An arginine stands out at this site on the UPF0102 protein E7000_07820, from Actinomycetota. It sits on a strand just ahead of a proline-containing loop, offering a charged tip, a long aliphatic stem and backbone groups for hydrogen bonding. The rest of the site is largely helical, with further arginines, a histidine, a cysteine and a tyrosine. The binder is an antibody Fv, numbered sequentially along each chain.

Target, possibly one domain of the protein: MSIEIKISEDCAKRKSEERSDHVDLGTRGENAACDFLIAHGMDILERNWRCPAGEVDIIAKSPGALHFVEVKTRRGTGSGFPEEAVDSRKRHRYECIAEYYLRDYETTDIAVRFDVVAIVVTAPDRGFLRFEPNAFYVGC

Starting design: VH: EVQLVESGGGLVQPGGSLRLSCAASGYTISDYFMHWVRQAPGKGLEWVGYNYLGESQANYNEKFKGRFTISSDKSKNTAYLQMNSLRAEDTAVYYCSRNDTDHGLDYWGQGTLVTVSS VL: DIQMTQSPSSLSASVGDRVTITCRASQAIYDFLAWYQQKPGKAPKLLIYSADSLETGVPSRFSGSGSGTDFTLTISSLQPEDFATYYCQEMYSFGWTFGQGTKVEIK

In silico complex, binder last:
Amino acid sequence: MSIEIKISEDCAKRKSEERSDHVDLGTRGENAACDFLIAHGMDILERNWRCPAGEVDIIAKSPGALHFVEVKTRRGTGSGFPEEAVDSRKRHRYECIAEYYLRDYETTDIAVRFDVVAIVVTAPDRGFLRFEPNAFYVGC
Amino acid sequence: EVQLVESGGGLVQPGGSLRLSCAASGYTISDYFMHWVRQAPGKGLEWVGYNYLGESQANYNEKFKGRFTISSDKSKNTAYLQMNSLRAEDTAVYYCSRNDTDHGLDYWGQGTLVTVSS
Amino acid sequence: DIQMTQSPSSLSASVGDRVTITCRASQAIYDFLAWYQQKPGKAPKLLIYSADSLETGVPSRFSGSGSGTDFTLTISSLQPEDFATYYCQEMYSFGWTFGQGTKVEIK
Repeated sequence: MSIEIKISEDCAKRKSEERSDHVDLGTRGENAACDFLIAHGMDILERNWRCPAGEVDIIAKSPGALHFVEVKTRRGTGSGFPEEAVDSRKRHRYECIAEYYLRDYETTDIAVRFDVVAIVVTAPDRGFLRFEPNAFYVGC
Repeated sequence: EVQLVESGGGLVQPGGSLRLSCAASGYTISDYFMHWVRQAPGKGLEWVGYNYLGESQANYNEKFKGRFTISSDKSKNTAYLQMNSLRAEDTAVYYCSRNDTDHGLDYWGQGTLVTVSS
Repeated sequence: DIQMTQSPSSLSASVGDRVTITCRASQAIYDFLAWYQQKPGKAPKLLIYSADSLETGVPSRFSGSGSGTDFTLTISSLQPEDFATYYCQEMYSFGWTFGQGTKVEIK
């Protein structure tokens, strides 16, 4: 399921320097992903969190679950999102990242989810978002 | 150009303490993980631990159990390895090495020798 | 702890030979493996990360393969500068482990 979204709030553009147009595409997509997750009841815990096993774009919390979220962003004309989601190498990478994060997490009774947010930017201020909850399973 | 230079090695008696330094240039240490790896004379490589110097996210080889601590001074772009309760078996060349997540240990210093002997 | 066992411990080879070194993990580590080269009196140098990804500036005669528990470093045509000790290293667990090393000597 995909939805049309606004990207780069009008207030931010009105307030920002001439370089607001130069914020890289990935950062704009990540901001839109965070806004979407918050609007759907999640708390953003980390952005661009790094451990020796790799990095994850967003760590968010919902009631009873931690979400490790990959954000995929590209430019387009509204035609299709990428068909293939996550290969097996990336799946194992994310499992290891989650283990690093949970080592220091205060509670151990929480479900772990691996989600994908795909974004196609179709205009300077808008695009389409597809949220893929549980894009791959983890044997935890 | 990324460069790491260890210093502070030397002769120390068993039970003693020593602090090694790892001076970094060509990059900002708080943006990366800093590892320490040691090599006893004629032996292989042994991982000591790491610290993500910007966020102080650390993990250590259980073998050393609280005797070794990795820290930093951002104003000097320098990492440290504090070694306490030293034993003869800790005699080794100690390397610092940079890690950029899943990329392995991509830059190494030339090492500093620690000799623990009575 | 994960144990990393290299084979062989040493080998003798001539310039131009194809050299194969193996590394076995005591449990699955998927592709969380790196290879390092070390010459006497020098620090190790990263060759391969993620089992098969070549580090920038490393000659294409070096290649890595494998996943799970069994890994291989291959040098397709040995050069004089390749005589060194090679180490594998797992990056899966919280406590990183090196293999014991494989010394490649001139025949």

Residues marked heavy or light belong to the antibody, and all others to the target. At the start, the heavy chain mainly covers Arg50, Cys51 and Pro52, while the light chain mainly faces the helical stretch from Arg89 to Arg103. Every structure and effect described here comes from computational prediction of the interface, not from measurement.

The first candidate, light Y30M, is predicted to impair binding relative to the starting design. Light Tyr30, in CDR-L1, rests against His92. With methionine the complex cannot be modelled reliably, so the new contacts are unknown. A flat, rigid ring plausibly suits the histidine better than a flexible thioether does.

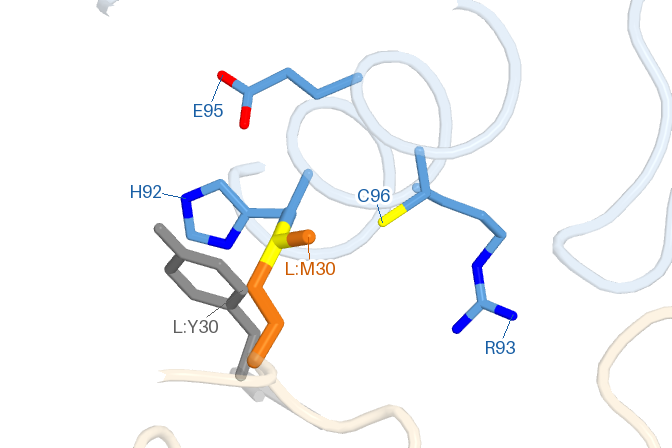
Light Y30M is shown near His92, Arg93, Glu95 and Cys96, with the old side chain gray, the new one orange and target residues blue. Dashes in these pictures mark polar contacts in a single prediction; some don't hold up in repeat predictions, and the text doesn't count them.

Light F94Y, in CDR-L3, is also predicted to impair binding. Light Phe94 lies against Glu99, Tyr100 and Arg103, whereas the tyrosine version yields no dependable binding geometry. The only chemical difference is a hydroxyl, which may lack room or a partner here, though the uncertain model cannot confirm this.

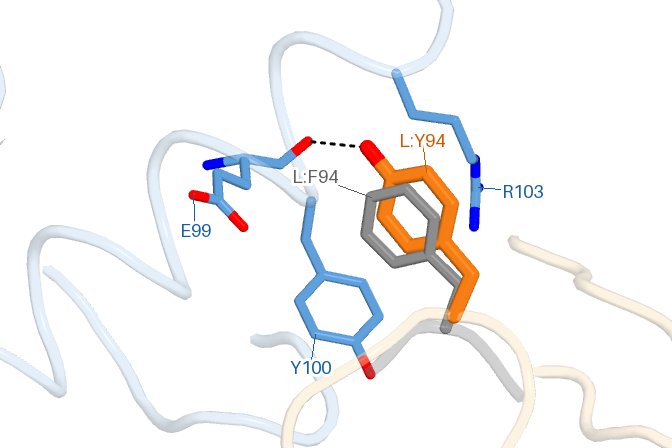
Light F94Y is shown with target Glu99, Tyr100 and Arg103.

With light D52S, predicted binding is impaired. Light Asp52, in CDR-L2, forms a salt bridge with Arg89. The antibody's placement becomes uncertain with serine, but a neutral hydroxyl cannot supply that charge pairing, and its loss is a likely cause. The starting design still stands.

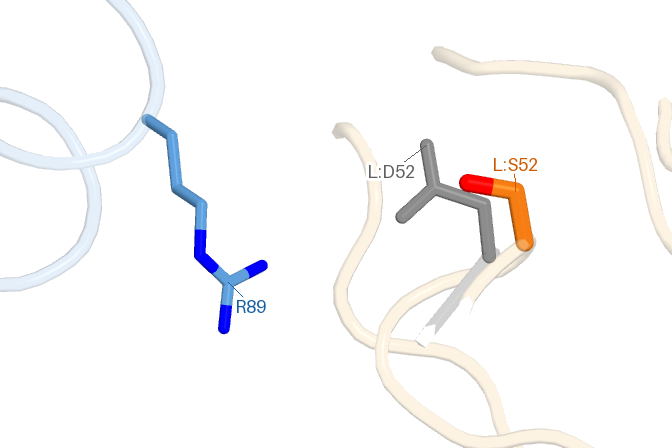
Light D52S is shown with target Arg89.

The substitution heavy E55Q is predicted to improve binding. Heavy Glu55, in CDR-H2, has no persistent contact with the target. Glutamine settles against Trp49 and Arg50 and hydrogen-bonds to the Arg50 backbone. Heavy Tyr52 also gains a hydrogen bond to Arg50, and light Tyr92 comes to rest on Cys96. An amide can donate a hydrogen bond and is cheaper to bury than a carboxylate, which may explain why the neutral residue fits beside an arginine. This becomes the best design so far.

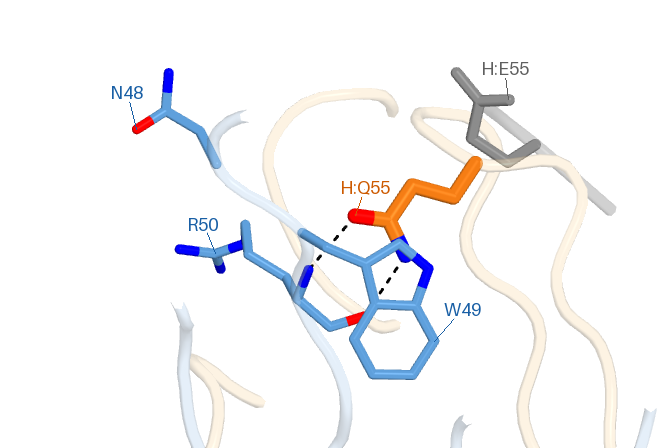
Heavy E55Q is shown with target Asn48, Trp49 and Arg50.

Heavy Y32H leaves predicted binding essentially unchanged. Neither ring at this CDR-H1 position engages the target consistently. The salt bridge from heavy Asp100 to Arg50 disappears without evident cost, hinting that it contributes little. The substitution is not kept.

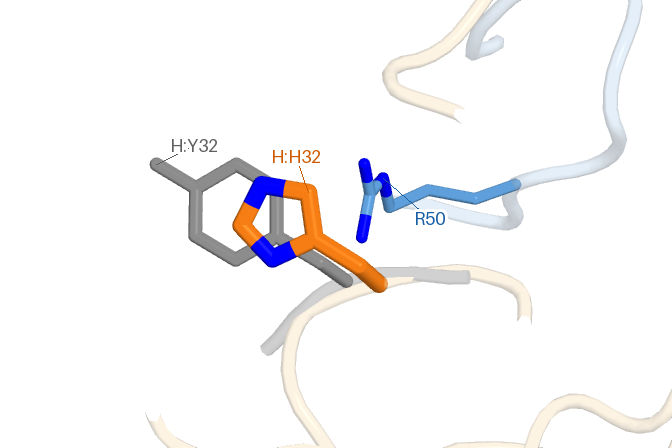
Heavy Y32H is shown with target Arg50.

Heavy T101W is predicted to impair binding severely. Heavy Thr101, in CDR-H3, fits against Arg50 and Gly54, and with tryptophan no trustworthy arrangement of the complex emerges. A glycine lets a partner come very close to the backbone, and an indole is probably too bulky for a space that suits threonine.

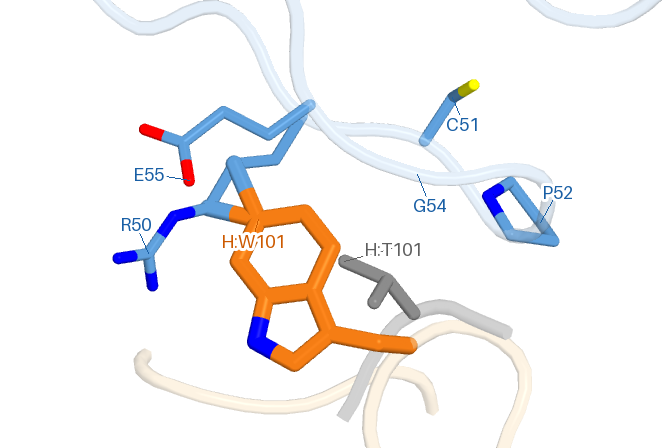
Heavy T101W is shown with target Arg50, Cys51, Pro52, Gly54 and Glu55.

Light S93Y makes little difference to predicted binding. Light Ser93, in CDR-L3, hydrogen-bonds to Tyr100 through its own backbone, while the tyrosine only grazes that residue. A salt bridge appears between heavy Glu62 and Arg103 and may offset the loss. The larger ring finds no substantial contact, and serine stays.

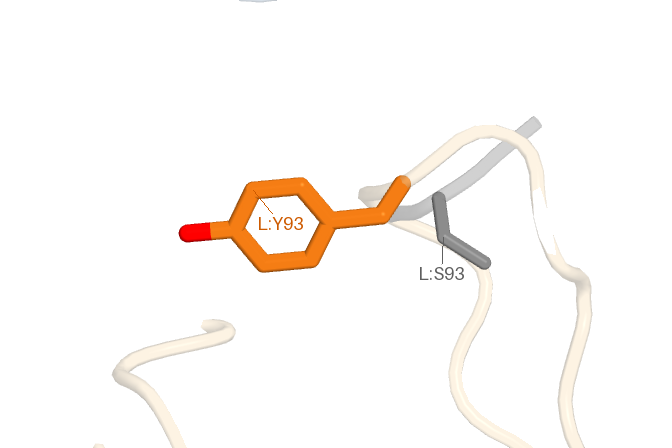
Light S93Y is shown with no target residue close enough to be drawn.

For heavy D100E, the prediction is improved binding. Heavy Asp100, in CDR-H3, forms a salt bridge with Arg50, yet the glutamate, with the same charge and one more methylene, hardly reaches that arginine. The contacts do not explain the gain, although the result again suggests that this salt bridge is dispensable. The substitution joins heavy E55Q in the best design so far.

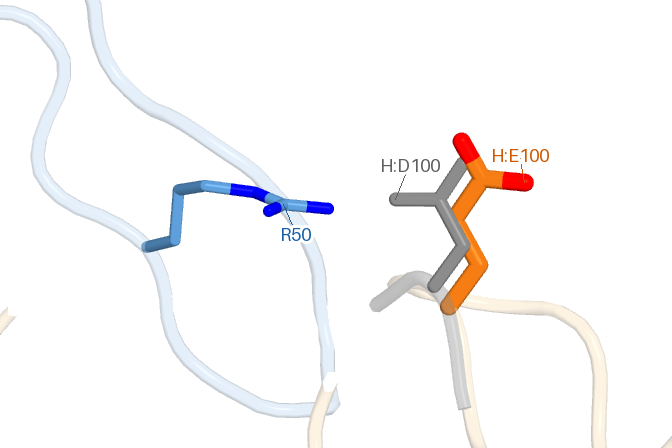
Heavy D100E is shown with target Arg50.

Light Y92V, in CDR-L3, is predicted to impair binding. Both tyrosine and valine touch Cys96, so the clearer differences lie elsewhere. Light Asp31 loses its salt bridge to Arg93, and light Ser50 its hydrogen bond to the same residue. New contacts from heavy Tyr50 and light Trp96 to Tyr100, and from heavy Gln57 to Cys51, do not make up the difference. The larger aromatic may help hold the light chain in register with Arg93.

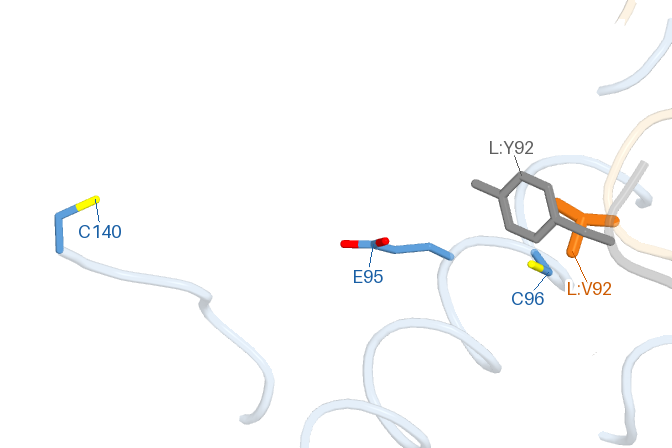
Light Y92V is shown with target Glu95, Cys96 and Cys140.

A large impairment of binding is predicted for light F32N. Light Phe32, in CDR-L1, spans His92, Arg93 and Cys96, whereas asparagine merely brushes Cys96. Light Asp31 and light Ser50 again lose their bonds to Arg93. Heavy Thr101 trades its packing on Arg50 for hydrogen bonds to Arg50 and the Cys51 backbone, and heavy Tyr50 meets Tyr100. A small polar amide seems unable to replace a broad nonpolar face against this helix.

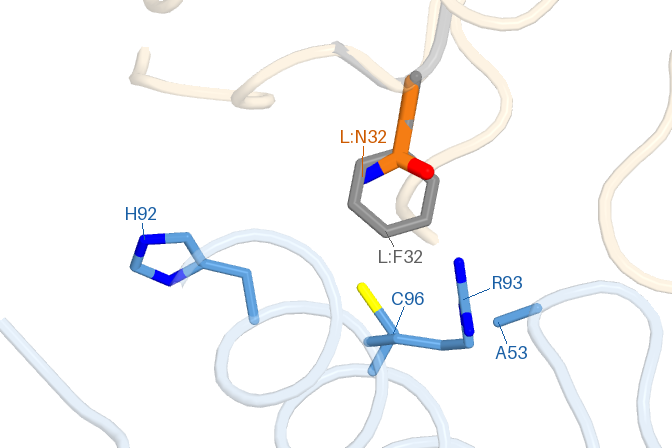
Light F32N is shown with target Ala53, His92, Arg93 and Cys96.

Heavy N99Q is predicted to improve binding. Heavy Asn99, in CDR-H3, makes only glancing contact with Pro52. Glutamine lies against the proline and hydrogen-bonds to its backbone, and heavy Thr101 gains hydrogen bonds to the backbone of Cys51 and Gly54. The extra methylene apparently brings the same amide within reach and helps seat CDR-H3 on the target loop. The best design so far now carries this substitution with heavy E55Q and D100E.

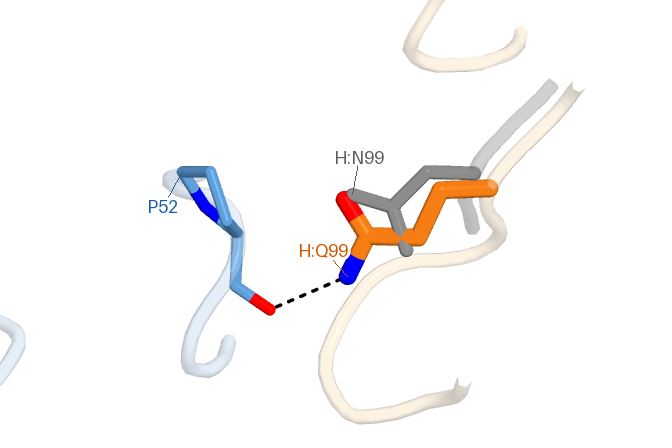
Heavy N99Q is shown with target Pro52.

With light S93L, predicted binding stays about the same. In the current background light Ser93 scarcely meets Tyr100. Leucine covers Cys96, Glu99 and Tyr100, and its backbone hydrogen-bonds to Tyr100, but neighbouring light Phe94 loses contact with Glu99. As with tyrosine, a larger side chain here brings no net benefit, so serine is retained.

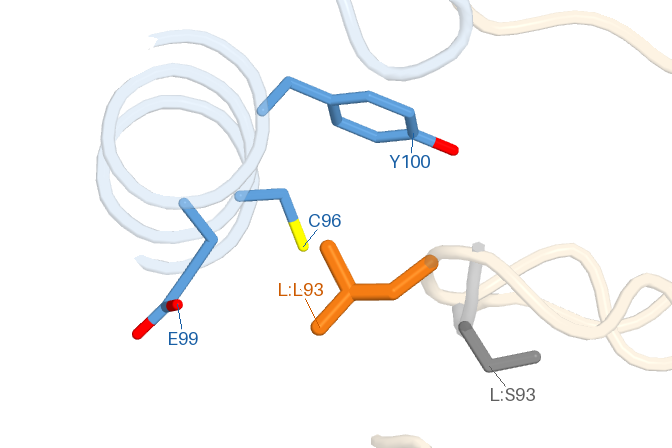
Light S93L is shown with target Cys96, Glu99 and Tyr100.

The candidate carrying heavy T101M is predicted to impair binding. Methionine keeps threonine's packing on Arg50 and Gly54 and extends to Glu55, but gives up the hydrogen bonds to the Cys51 and Gly54 backbone. The bond from the heavy Asp31 backbone to Arg50 also goes, as do those from light Asp31 and light Ser50 to Arg93. Light Tyr92 gains contact with Glu99, and light Trp96 a hydrogen bond to Tyr100. Taken with the tryptophan result, this suggests that the position needs a compact, polar side chain.

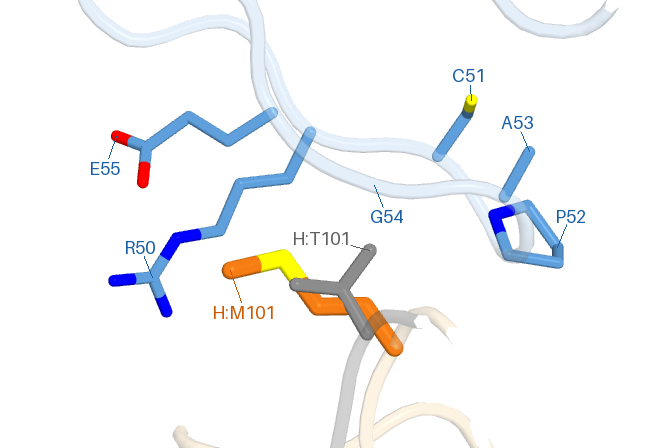
Heavy T101M is shown with target Arg50, Cys51, Pro52, Ala53, Gly54 and Glu55.

Light D31W is predicted to impair binding as well. Light Asp31, in CDR-L1, forms salt bridges with Arg89 and Arg93. Tryptophan leans on Arg89 and His92 but has no charge to offer. Light Ser50 lets go of Arg93 and light Phe94 of Glu99, while light Tyr92, light Ser93 and heavy Asn59 gain contacts with Glu99, Tyr100 and Arg103, respectively. Between these arginines, a carboxylate appears to be worth more than aromatic surface.

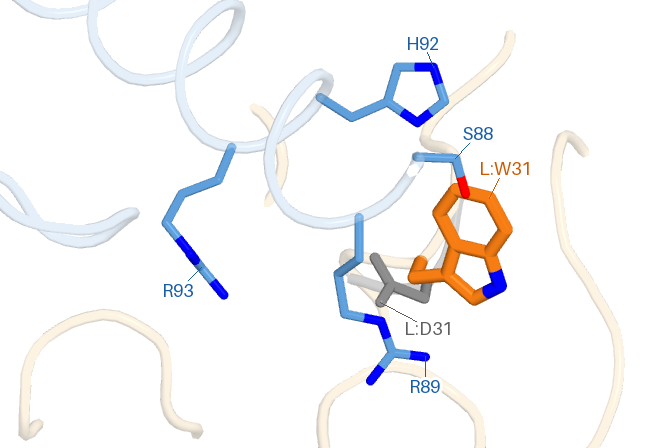
Light D31W is shown with target Ser88, Arg89, His92 and Arg93.

Impaired binding is the prediction for heavy F33I. Heavy Phe33, in CDR-H1, covers Arg50, Cys51 and Pro52, while isoleucine reaches only the proline. Heavy Thr101 loses its hydrogen bonds to the target backbone, and heavy Asp31 its bond to Arg50, although heavy Tyr50 and heavy Gln57 pick up packing contacts. Hydrophobicity alone seems insufficient, and the ring's breadth probably supports the surrounding polar interactions.

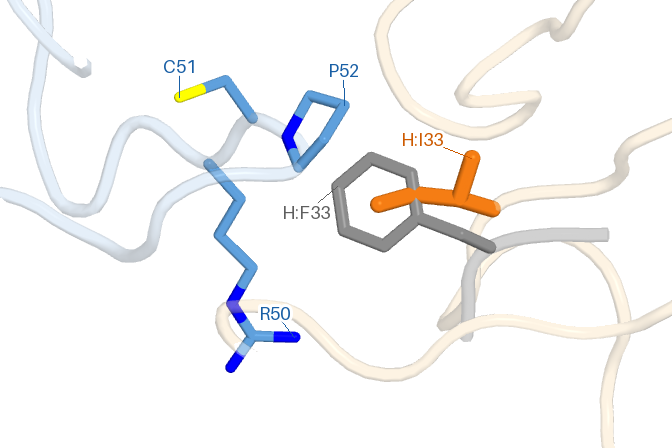
Heavy F33I is shown with target Arg50, Cys51 and Pro52.

Light F32A is predicted to impair binding. Alanine holds none of the phenylalanine's contacts with His92, Arg93 and Cys96, and new contacts from heavy Tyr50 and light Trp96 to Tyr100 do not compensate. Since both a small polar and a small nonpolar replacement fare worse, the missing ring is the likely common cause.

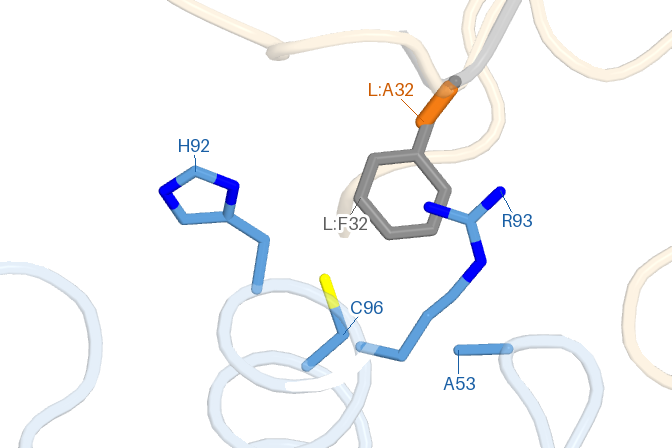
Light F32A is shown with target Ala53, His92, Arg93 and Cys96.

The best design overall carries heavy E55Q, N99Q and D100E, with the light chain unchanged. It is predicted to bind far better than the starting design, and its interface is modelled with confidence.

Final design: VH: EVQLVESGGGLVQPGGSLRLSCAASGYTISDYFMHWVRQAPGKGLEWVGYNYLGQSQANYNEKFKGRFTISSDKSKNTAYLQMNSLRAEDTAVYYCSRQETDHGLDYWGQGTLVTVSS VL: DIQMTQSPSSLSASVGDRVTITCRASQAIYDFLAWYQQKPGKAPKLLIYSADSLETGVPSRFSGSGSGTDFTLTISSLQPEDFATYYCQEMYSFGWTFGQGTKVEIK

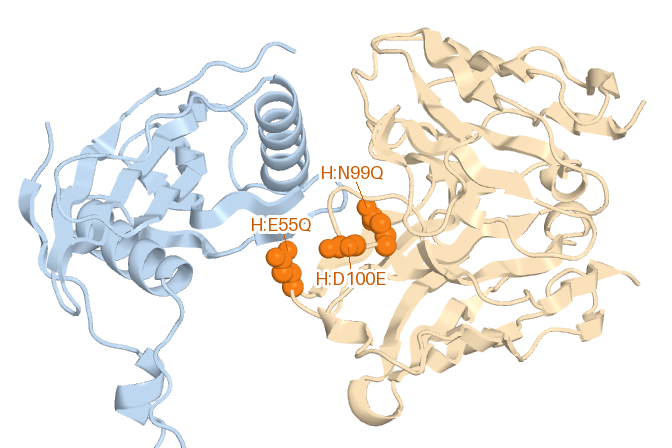
The whole final complex is shown with the target pale blue, the binder pale orange and the side chains that differ from the start as orange spheres.

Along the target's strand and loop, from Trp49 to Gly54, the predictions favor close packing combined with hydrogen bonds to the backbone. Glutamines serve this purpose at heavy 55 and 99, a compact threonine at heavy 101, and a broad aromatic ring at heavy 33. Pairing a charge with Arg50 appears less important, and glutamate is preferred at heavy 100 for reasons the contacts leave open.

On the helical side, the predictions favor carboxylates at light 31 and 52 facing Arg89, with light Asp31 also reaching Arg93. Light Ser50 and heavy Asp102 bond to Arg93 too, though neither is varied here. Aromatic residues are preferred around them: phenylalanine at light 32 and 94, and tyrosine at light 30 and 92. Heavy 32 and light 93 tolerate the replacements tried, without gain.

The changes to avoid are added bulk at heavy 101, removal of the acids facing Arg89, loss of the interface rings, and a hydroxyl on light Phe94. New contacts alone are a poor guide, since several candidates with weaker predicted binding gain them while losing their hold on Arg93 or the loop backbone.